# Side-chain chemistry at the interface between a nanobody and a RelE-family toxin

## The target surface and the starting interface

A surface that mixes aromatic rings with charged and polar groups poses a double problem: a binder must cover the rings while compensating the polar groups it takes out of water. The site studied here, a largely helical face of a Clostridium RelE-family toxin from a toxin-antitoxin system, was of this kind. All structures and binding outcomes were computed from a model of the interface, and none was measured.

Target sequence: MDIGYSDKKVQKICENKKEAIKKLGQDVALKMFQRLQWIAKAPNLDFFNTSYKFLRLHKLSGNYDGMYALDINKQYRLIFYPCNEEGEPDTESDFKSISIVTIQEVSKHYE

Starting nanobody sequence: QVQLQESGGGLVQPGGSLRLSCAASGTGYILEVMGWYRQAPGKERELVASIFSDGVTFYAESVEGRFTISRDNVKNTLYLQMNSLKPEDTAMYYCRDFMSGSWGQGTQVTVSS

A model of the two together, with the target as the first chain:
């Protein structure tokens, strides 16, 4: 899949090991990079509903309406928009047709 | 029609090692993602490890550092090296091709003193 970023701050965290470790700690940063690698190699978003179910792909609501999450660990998640072929947010299409995601945030769950 | 054949299961003492193999056939191309699952009696089938055709891997926390997944793309064969085996590793082990959803028949691993 193709991976985009919502802004340059998010992109720096997701693409720079030193920045990721600084913001997230080593364990979360390494797991985040692993998830990003899996996303990059997956053929479409449905892979996480059928094959890598342990990442618990799920839709968000409220302030994150239209976004989805994948688990990094028990405390952190990767939040993103599914996108159409034109790179625009798309919450209505089948996941088998979603081959582009835009990373919005790497954030801690509220308890 | 992807066909998967596991082998290498057996009875082993705690701390011992086994190597599982899965031969894939019925395809003229390299399988993109393959993995090992296990199912203990009374439990759900769980993903143990997986590997992409280029060597990118995942390991469940319960086996990380003890198990090693590998593959031979020329032979279209998947391996699981299991070291430092524990009684909790006792299960039926299944090979899976993730893209087709095909399963092997399973091979039993029993860890008992």
């Amino acid at each position: 899949m193709d991976i985009g970023y919502s802004d340059k701050k998010v992109q720096k965290i997701c693409e720079n090991k030193k920045e990721a470790i600084k913001k997230l700690g080593q364990d979360v940063a390494l797991k985040m990079f692993q998830r990003l690698q899996w996303i990059a190699k997956a053929p479409n978003l449905d892979f996480f509903n059928t094959s890598y179910k342990f990442l618990r792909l799920h839709k968000l609501s409220g302030n994150y309406d239209g976004m989805y999450a994948l688990d990094i660990n028990k405390q952190y998640r990767l939040i993103f928009y599914p996108c159409n072929e034109e790179g625009e947010p798309d919450t209505e299409s089948d996941f088998k047709s979603i081959s582009i995601v835009t990373i919005q945030e790497v954030s801690k769950h509220y308890e | 029609q992807v066909q998967l054949q596991e082998s290498g299961g057996g009875l082993v003492q705690p701390g011992g090692s086994l190597r599982l193999s899965c031969a894939a056939s019925g395809t003229g191309y390299i399988l993109e993602v393959m993995g090992w699952y296990r199912q203990a009696p009374g439990k759900e089938r769980e993903l143990v490890a997986s590997i992409f055709s280029d060597g990118v891997t995942f390991y469940a926390e319960s086996v990380e550092g003890r198990f090693t997944i590998s593959r031979d793309n020329v032979k279209n064969t998947l391996y699981l090296q299991m070291n430092s085996l524990k009684p909790e590793d006792t299960a039926m082990y299944y090979c899976r091709d993730f893209m087709s959803g095909s399963w092997g028949q399973g091979t039993q691993v029993t860890v008992s003193s």

Residues were numbered sequentially along each chain, without an antibody numbering scheme. In the binder's CDR2, S50, F52, D54, V56 and F58 faced a patch formed by target Q37, W38, K41, F47, Y52 and F54. In CDR3, R96 hydrogen-bonded to the backbone of target T50, F98 lay against target F47, S51 and Y52, and M99 met target P43. Binder V33 in CDR1 touched target F47, and framework L47 touched target F54. Each mutant was made from, and compared with, the best design to that point, called the baseline.

## CDR2 and the aromatic patch

The mutant carrying S50->R in CDR2 and F98->Y in CDR3 was predicted to bind far worse than the starting design. The serine had hydrogen-bonded to target Y52, which the phenylalanine also touched. Arginine added bulk and charge, and tyrosine a hydroxyl, but the model found no reliable placement for the binder and the two effects could not be separated.

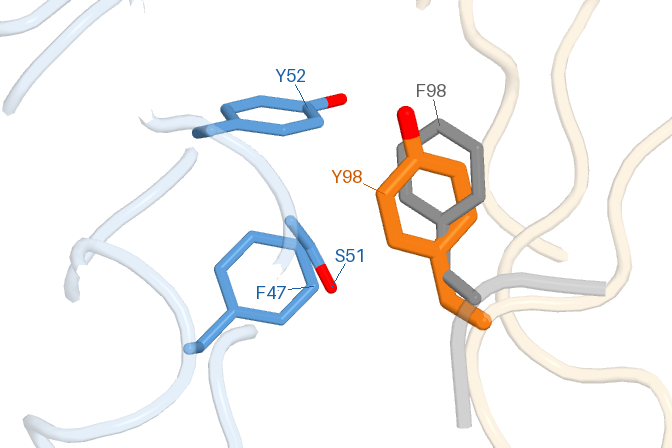
Binder F98->Y is shown with the old side chain in gray, the new one in orange, and target F47, S51 and Y52 in blue. The close-ups each come from a single predicted structure, whose polar contacts are dashed; the text counts only contacts that most of the models share.

Combining S50->D with F52->L in CDR2 ranked far lower. Aspartate put a charge where a neutral hydroxyl had met target Y52, while leucine removed the ring that had rested against target K41 and F47. Either could have been responsible.

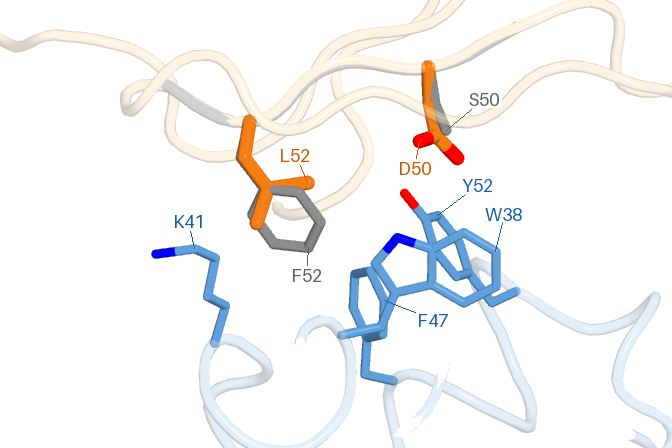
Binder S50->D and F52->L are shown with target W38, K41, F47 and Y52.

The single mutation S50->H made the nanobody much less likely to bind, by the model. Histidine can form hydrogen bonds, but its ring probably could not reproduce the short reach from serine to target Y52.

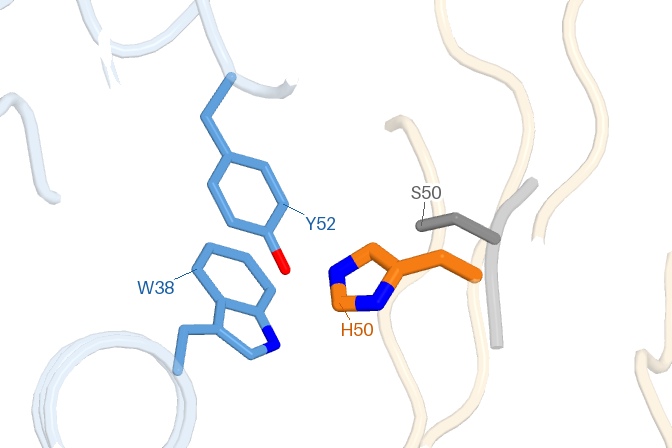
Binder S50->H is shown beside target W38 and Y52.

S50->M was predicted to impair binding severely. Methionine often sits well against aromatic rings, yet no dependable complex emerged. Loss of the hydroxyl that had bonded to target Y52, the extra length, or both may have outweighed any hydrophobic benefit.

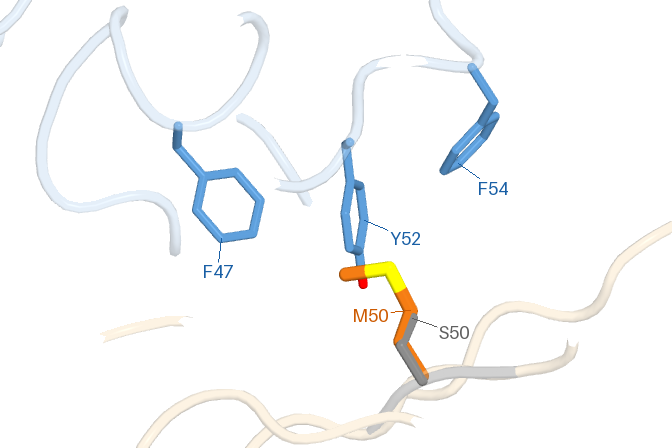
Binder S50->M is shown among target F47, Y52 and F54.

Together, S50->F and F52->M were predicted to destabilize the complex greatly. The pair introduced a ring in place of the small serine beside target Y52 and withdrew one from target K41 and F47. The aromatic content of CDR2 was unchanged, suggesting that placement mattered more than composition.

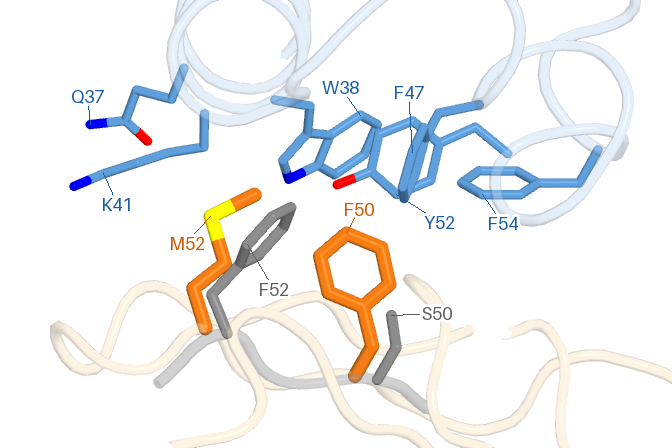
Binder S50->F and F52->M are shown with target Q37, W38, K41, F47, Y52 and F54.

The CDR2 mutant with F52->W and F58->P ranked far below the baseline. Tryptophan enlarged the ring facing target K41 and F47, and proline removed the one covering target W38 and F54. Proline also restricts the backbone and lacks an amide hydrogen, so local distortion was possible, although this pair could not establish it.

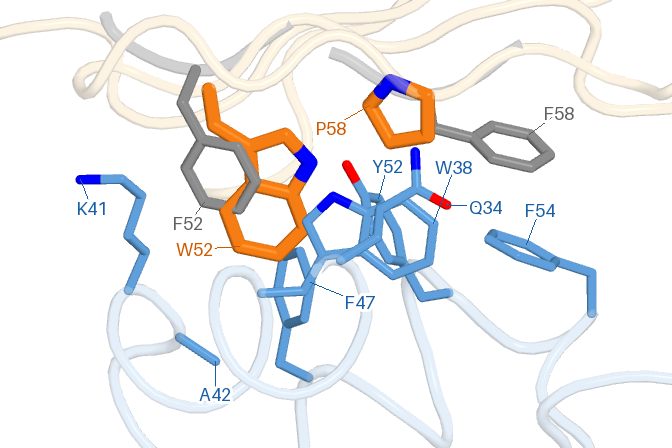
Binder F52->W and F58->P are shown with target residues including W38, K41, F47 and F54.

Made alone, S50->D was predicted to bind much worse, so it did not need its earlier partner, F52->L, to do harm. A carboxylate is costly to remove from water, and a possible hydrogen bond to target Y52 may not have repaid that cost.

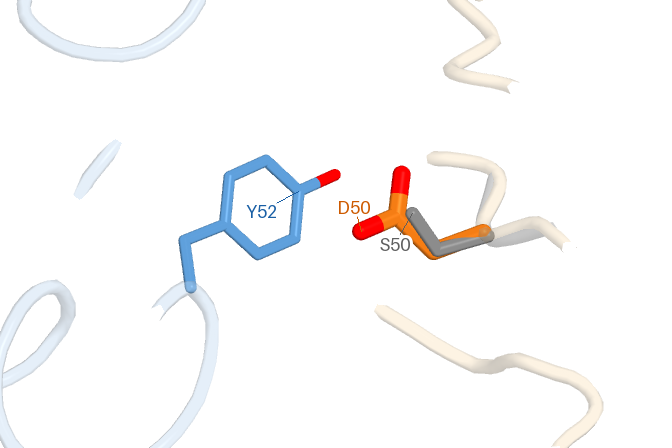
Binder S50->D is shown next to target Y52.

## Around target K41 and P43

With D54->S in CDR2, binding became far less likely, by the model. The aspartate had formed a salt bridge with target K41. Serine remained polar but was shorter and neutral, which pointed to the charge pair as an important part of the interface.

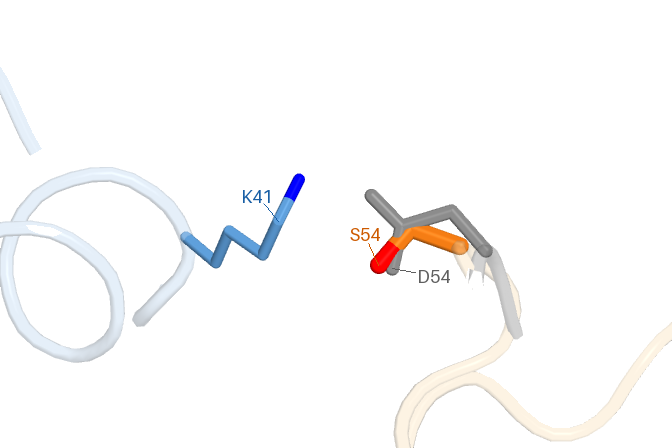
Binder D54->S is shown opposite target K41.

Pairing S50->T in CDR2 with M99->V in CDR3 was predicted to impair binding sharply. Threonine retained a hydroxyl but added a methyl group near target Y52, while valine shortened the side chain that had reached target P43. Crowding at the first site and lost reach at the second were both plausible.

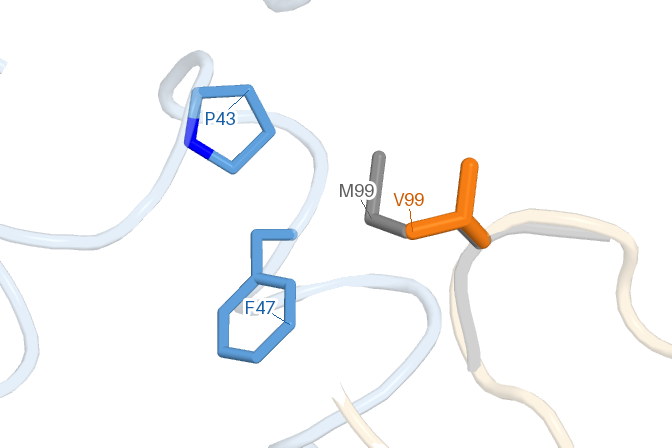
Binder M99->V is shown with target P43 and F47.

The D54->F mutant ranked far lower. A phenyl ring could in principle lie along the hydrocarbon portion of target K41, but it could not replace the salt bridge. That a small polar residue and a large nonpolar one fared alike strengthened the case for a negative charge here.

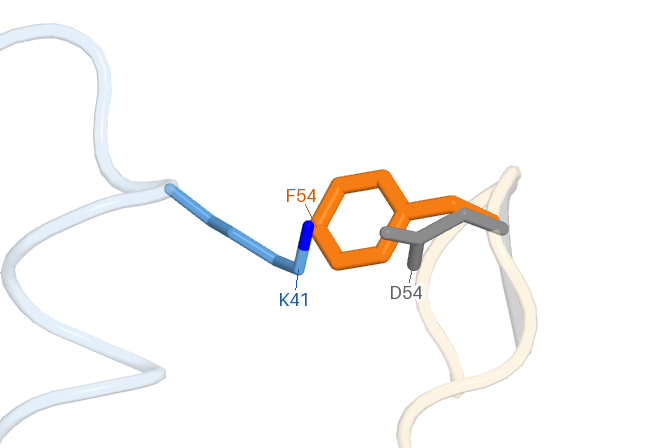
Binder D54->F is shown with target K41.

V56->G, also in CDR2, was predicted to destabilize the complex markedly. Valine had lain against target Q37 and K41. Glycine offered no side chain to cover them and may also have loosened the loop carrying binder D54. The starting design remained the baseline.

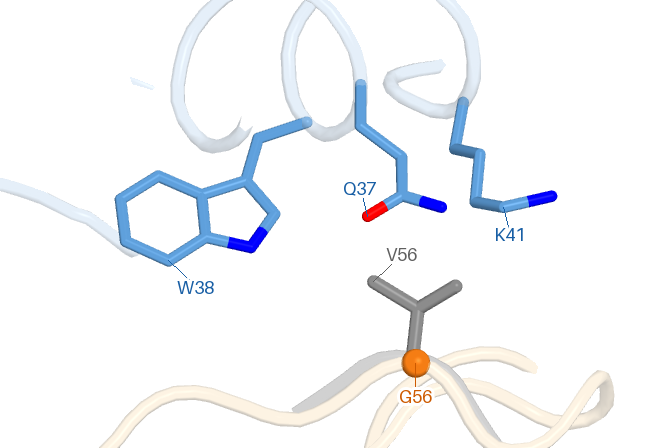
Binder V56->G is shown near target Q37, W38 and K41.

M99->I in CDR3 was predicted to improve binding, and the mutant became the baseline. Isoleucine kept methionine's contact with target P43, while binder F58 gained one with target Y52. A branched, less flexible side chain may have settled against the proline at a lower entropic cost, though the local contacts alone did not explain the gain. Valine, also branched, had been tried only alongside S50->T and offered no clean comparison.

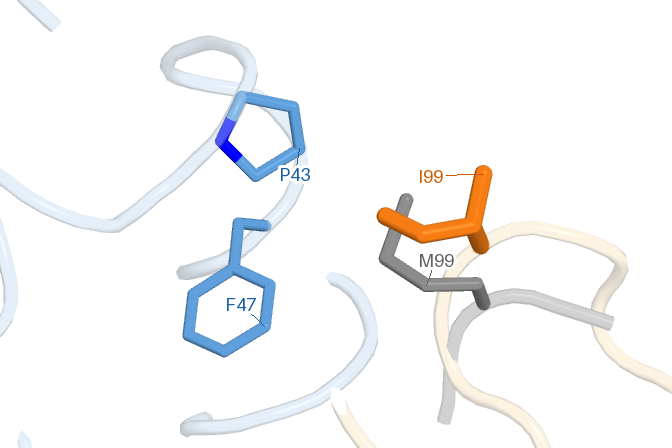
Binder M99->I is shown beside target P43 and F47.

## The hydrophobic side chains of CDR2 and CDR3

On the baseline containing I99, F58->W was predicted to bind far worse. The phenylalanine had touched target W38, Y52 and F54, whereas the mutant could not be positioned with confidence. The larger indole probably demanded more room than these rings allowed.

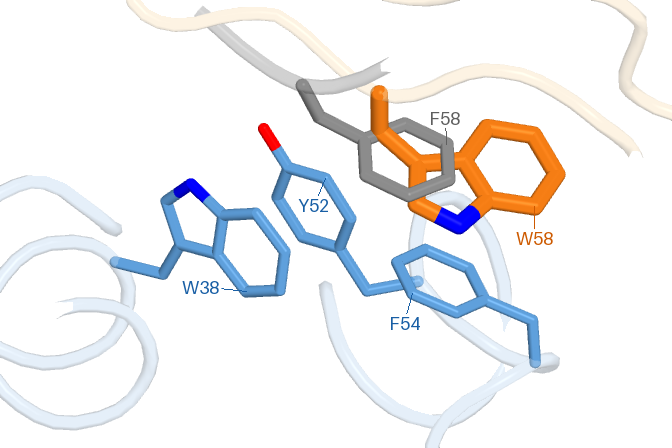
Binder F58->W is shown among target W38, Y52 and F54.

The combination of F52->D and F58->Y ranked much lower. Aspartate offered a charge complementary to target K41 but gave up the broad nonpolar face that had covered both that lysine and target F47. Tyrosine added a hydroxyl near target W38, Y52 and F54. Their separate contributions were unresolved.

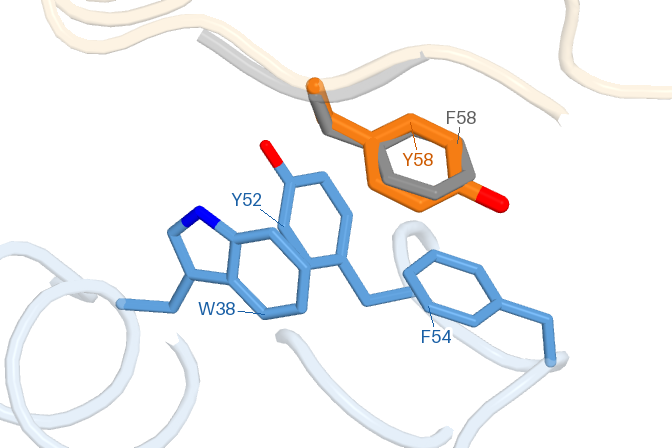
Binder F58->Y is shown with target W38, Y52 and F54.

The combination of V56->L in CDR2 and F98->L in CDR3 was more likely to bind, by the model, and both were carried forward. In the baseline, binder V56 had touched only target Q37, whereas the longer leucine also reached W38 and K41. Binder L98 stayed against target S51 and Y52 and gained a backbone hydrogen bond to S51. It lost contact with target F47, which binder I99 now met. Fuller coverage of the helix or a closer approach by CDR3 could have helped, but neither mutation was tested alone.

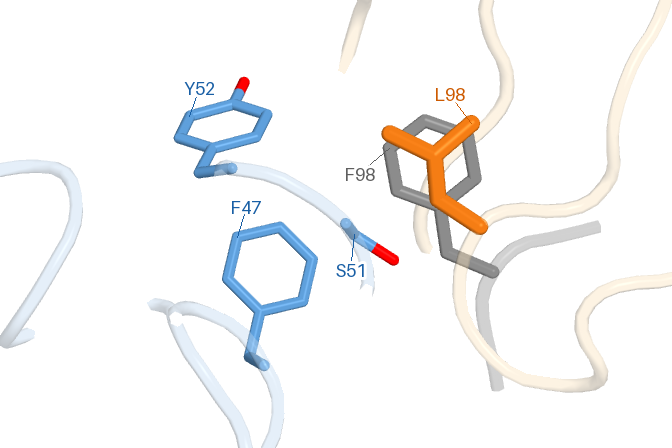
Binder F98->L is shown with target F47, S51 and Y52.

F52->W on its own was predicted to destabilize the complex severely. Phenylalanine had fitted against target K41 and F47, and tryptophan left no convincing bound arrangement. Aromatic character thus seemed insufficient, with the size and shape of the ring probably also important.

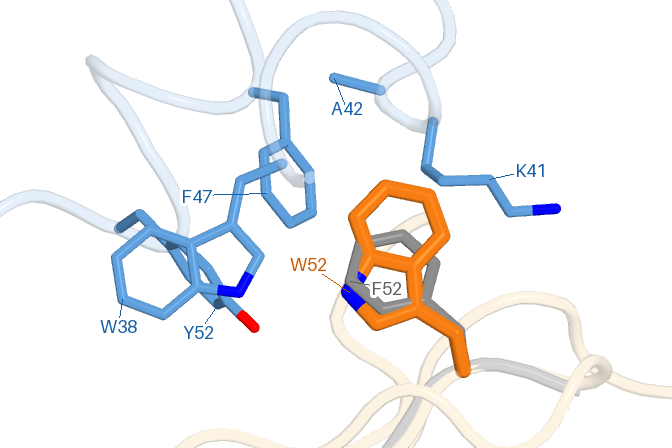
Binder F52->W is shown with target W38, K41, A42, F47 and Y52.

F58->A was predicted to stabilize the complex and was retained. In this baseline the phenylalanine had contacted target W38 and F54, while alanine contacted W38 and Y52. Neighbouring binder T57 gained a backbone hydrogen bond to target W38, and binder I99 lost its contact with target F47. Removing the ring may have let the CDR2 backbone draw closer, an interpretation consistent with the poor result for tryptophan at this position.

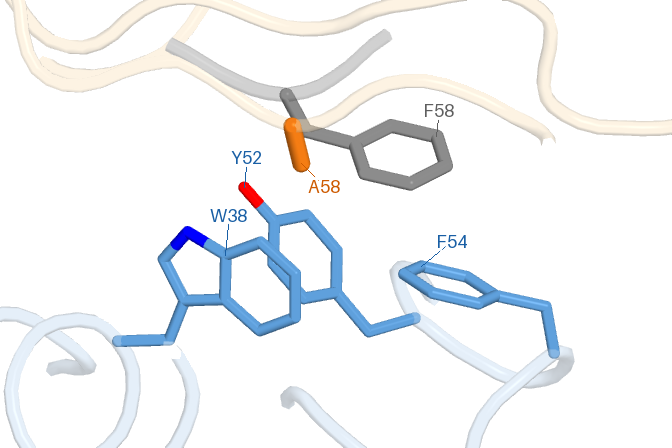
Binder F58->A is shown beside target W38, Y52 and F54.

## The CDR1 margin

L31->I in CDR1 ranked about level with the baseline and was not adopted. Neither side chain made persistent contact with the target, so exchanging the two isomers presumably altered little at the interface.

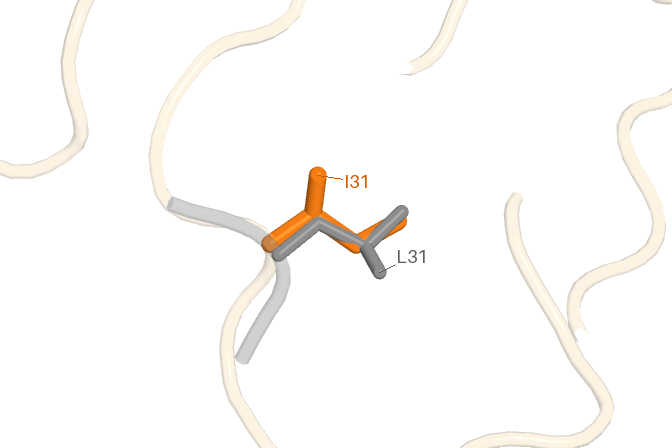
Binder L31->I is shown, with no target residue near enough to be drawn.

## The interface as a whole

The best design overall carried V56->L, F58->A, F98->L and M99->I. It was predicted to bind far better than the starting nanobody, and its interface was modelled with confidence.

Final nanobody sequence: QVQLQESGGGLVQPGGSLRLSCAASGTGYILEVMGWYRQAPGKERELVASIFSDGLTAYAESVEGRFTISRDNVKNTLYLQMNSLKPEDTAMYYCRDLISGSWGQGTQVTVSS

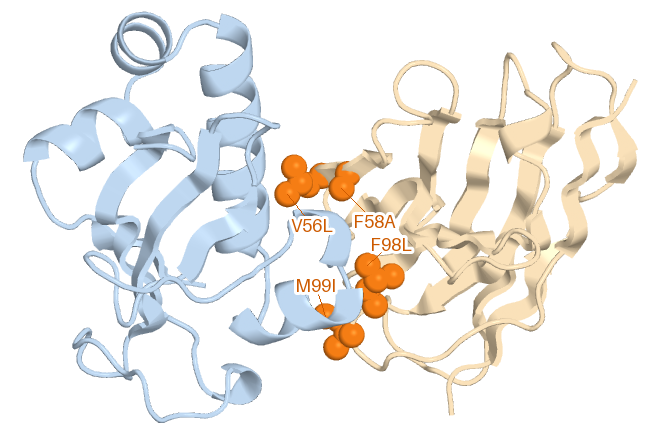
The whole final complex is shown with the target in pale blue, the binder in pale orange, and the side chains that differ from the start as orange spheres.

Some contacts at unmutated positions also differed from the start. Binder E32 in CDR1 joined D54 in forming salt bridges with target K41, framework Y37 hydrogen-bonded to the backbone of target S51, and framework L47 reached target Y52 as well as F54. The bond from binder R96 to target T50 was no longer evident. None of these shifts could be assigned to a particular mutation. Binder L98 also touched target F47 in this complex.

Overall, the predictions favored a CDR2 with a small hydroxyl-bearing serine at position 50 for target Y52, phenylalanine at 52 against target K41 and F47, and an acidic residue at 54 to pair with K41. Around these they favored aliphatic side chains: alanine at 58 beside target W38 and Y52, isoleucine at 99 on target P43, and, as a pair, leucine at 56 along the target helix and at 98 beside target S51 and Y52.

The predictions argued most directly against bulk or negative charge at binder position 50, loss of the charge at 54, glycine at 56, and tryptophan at 52 or 58. The other unfavorable mutations appeared only in pairs and warranted more tentative caution. Although the target surface was rich in rings, the modelled gains came with compact aliphatic side chains and new backbone hydrogen bonds, and no mutant that added or enlarged an aromatic side chain ranked higher.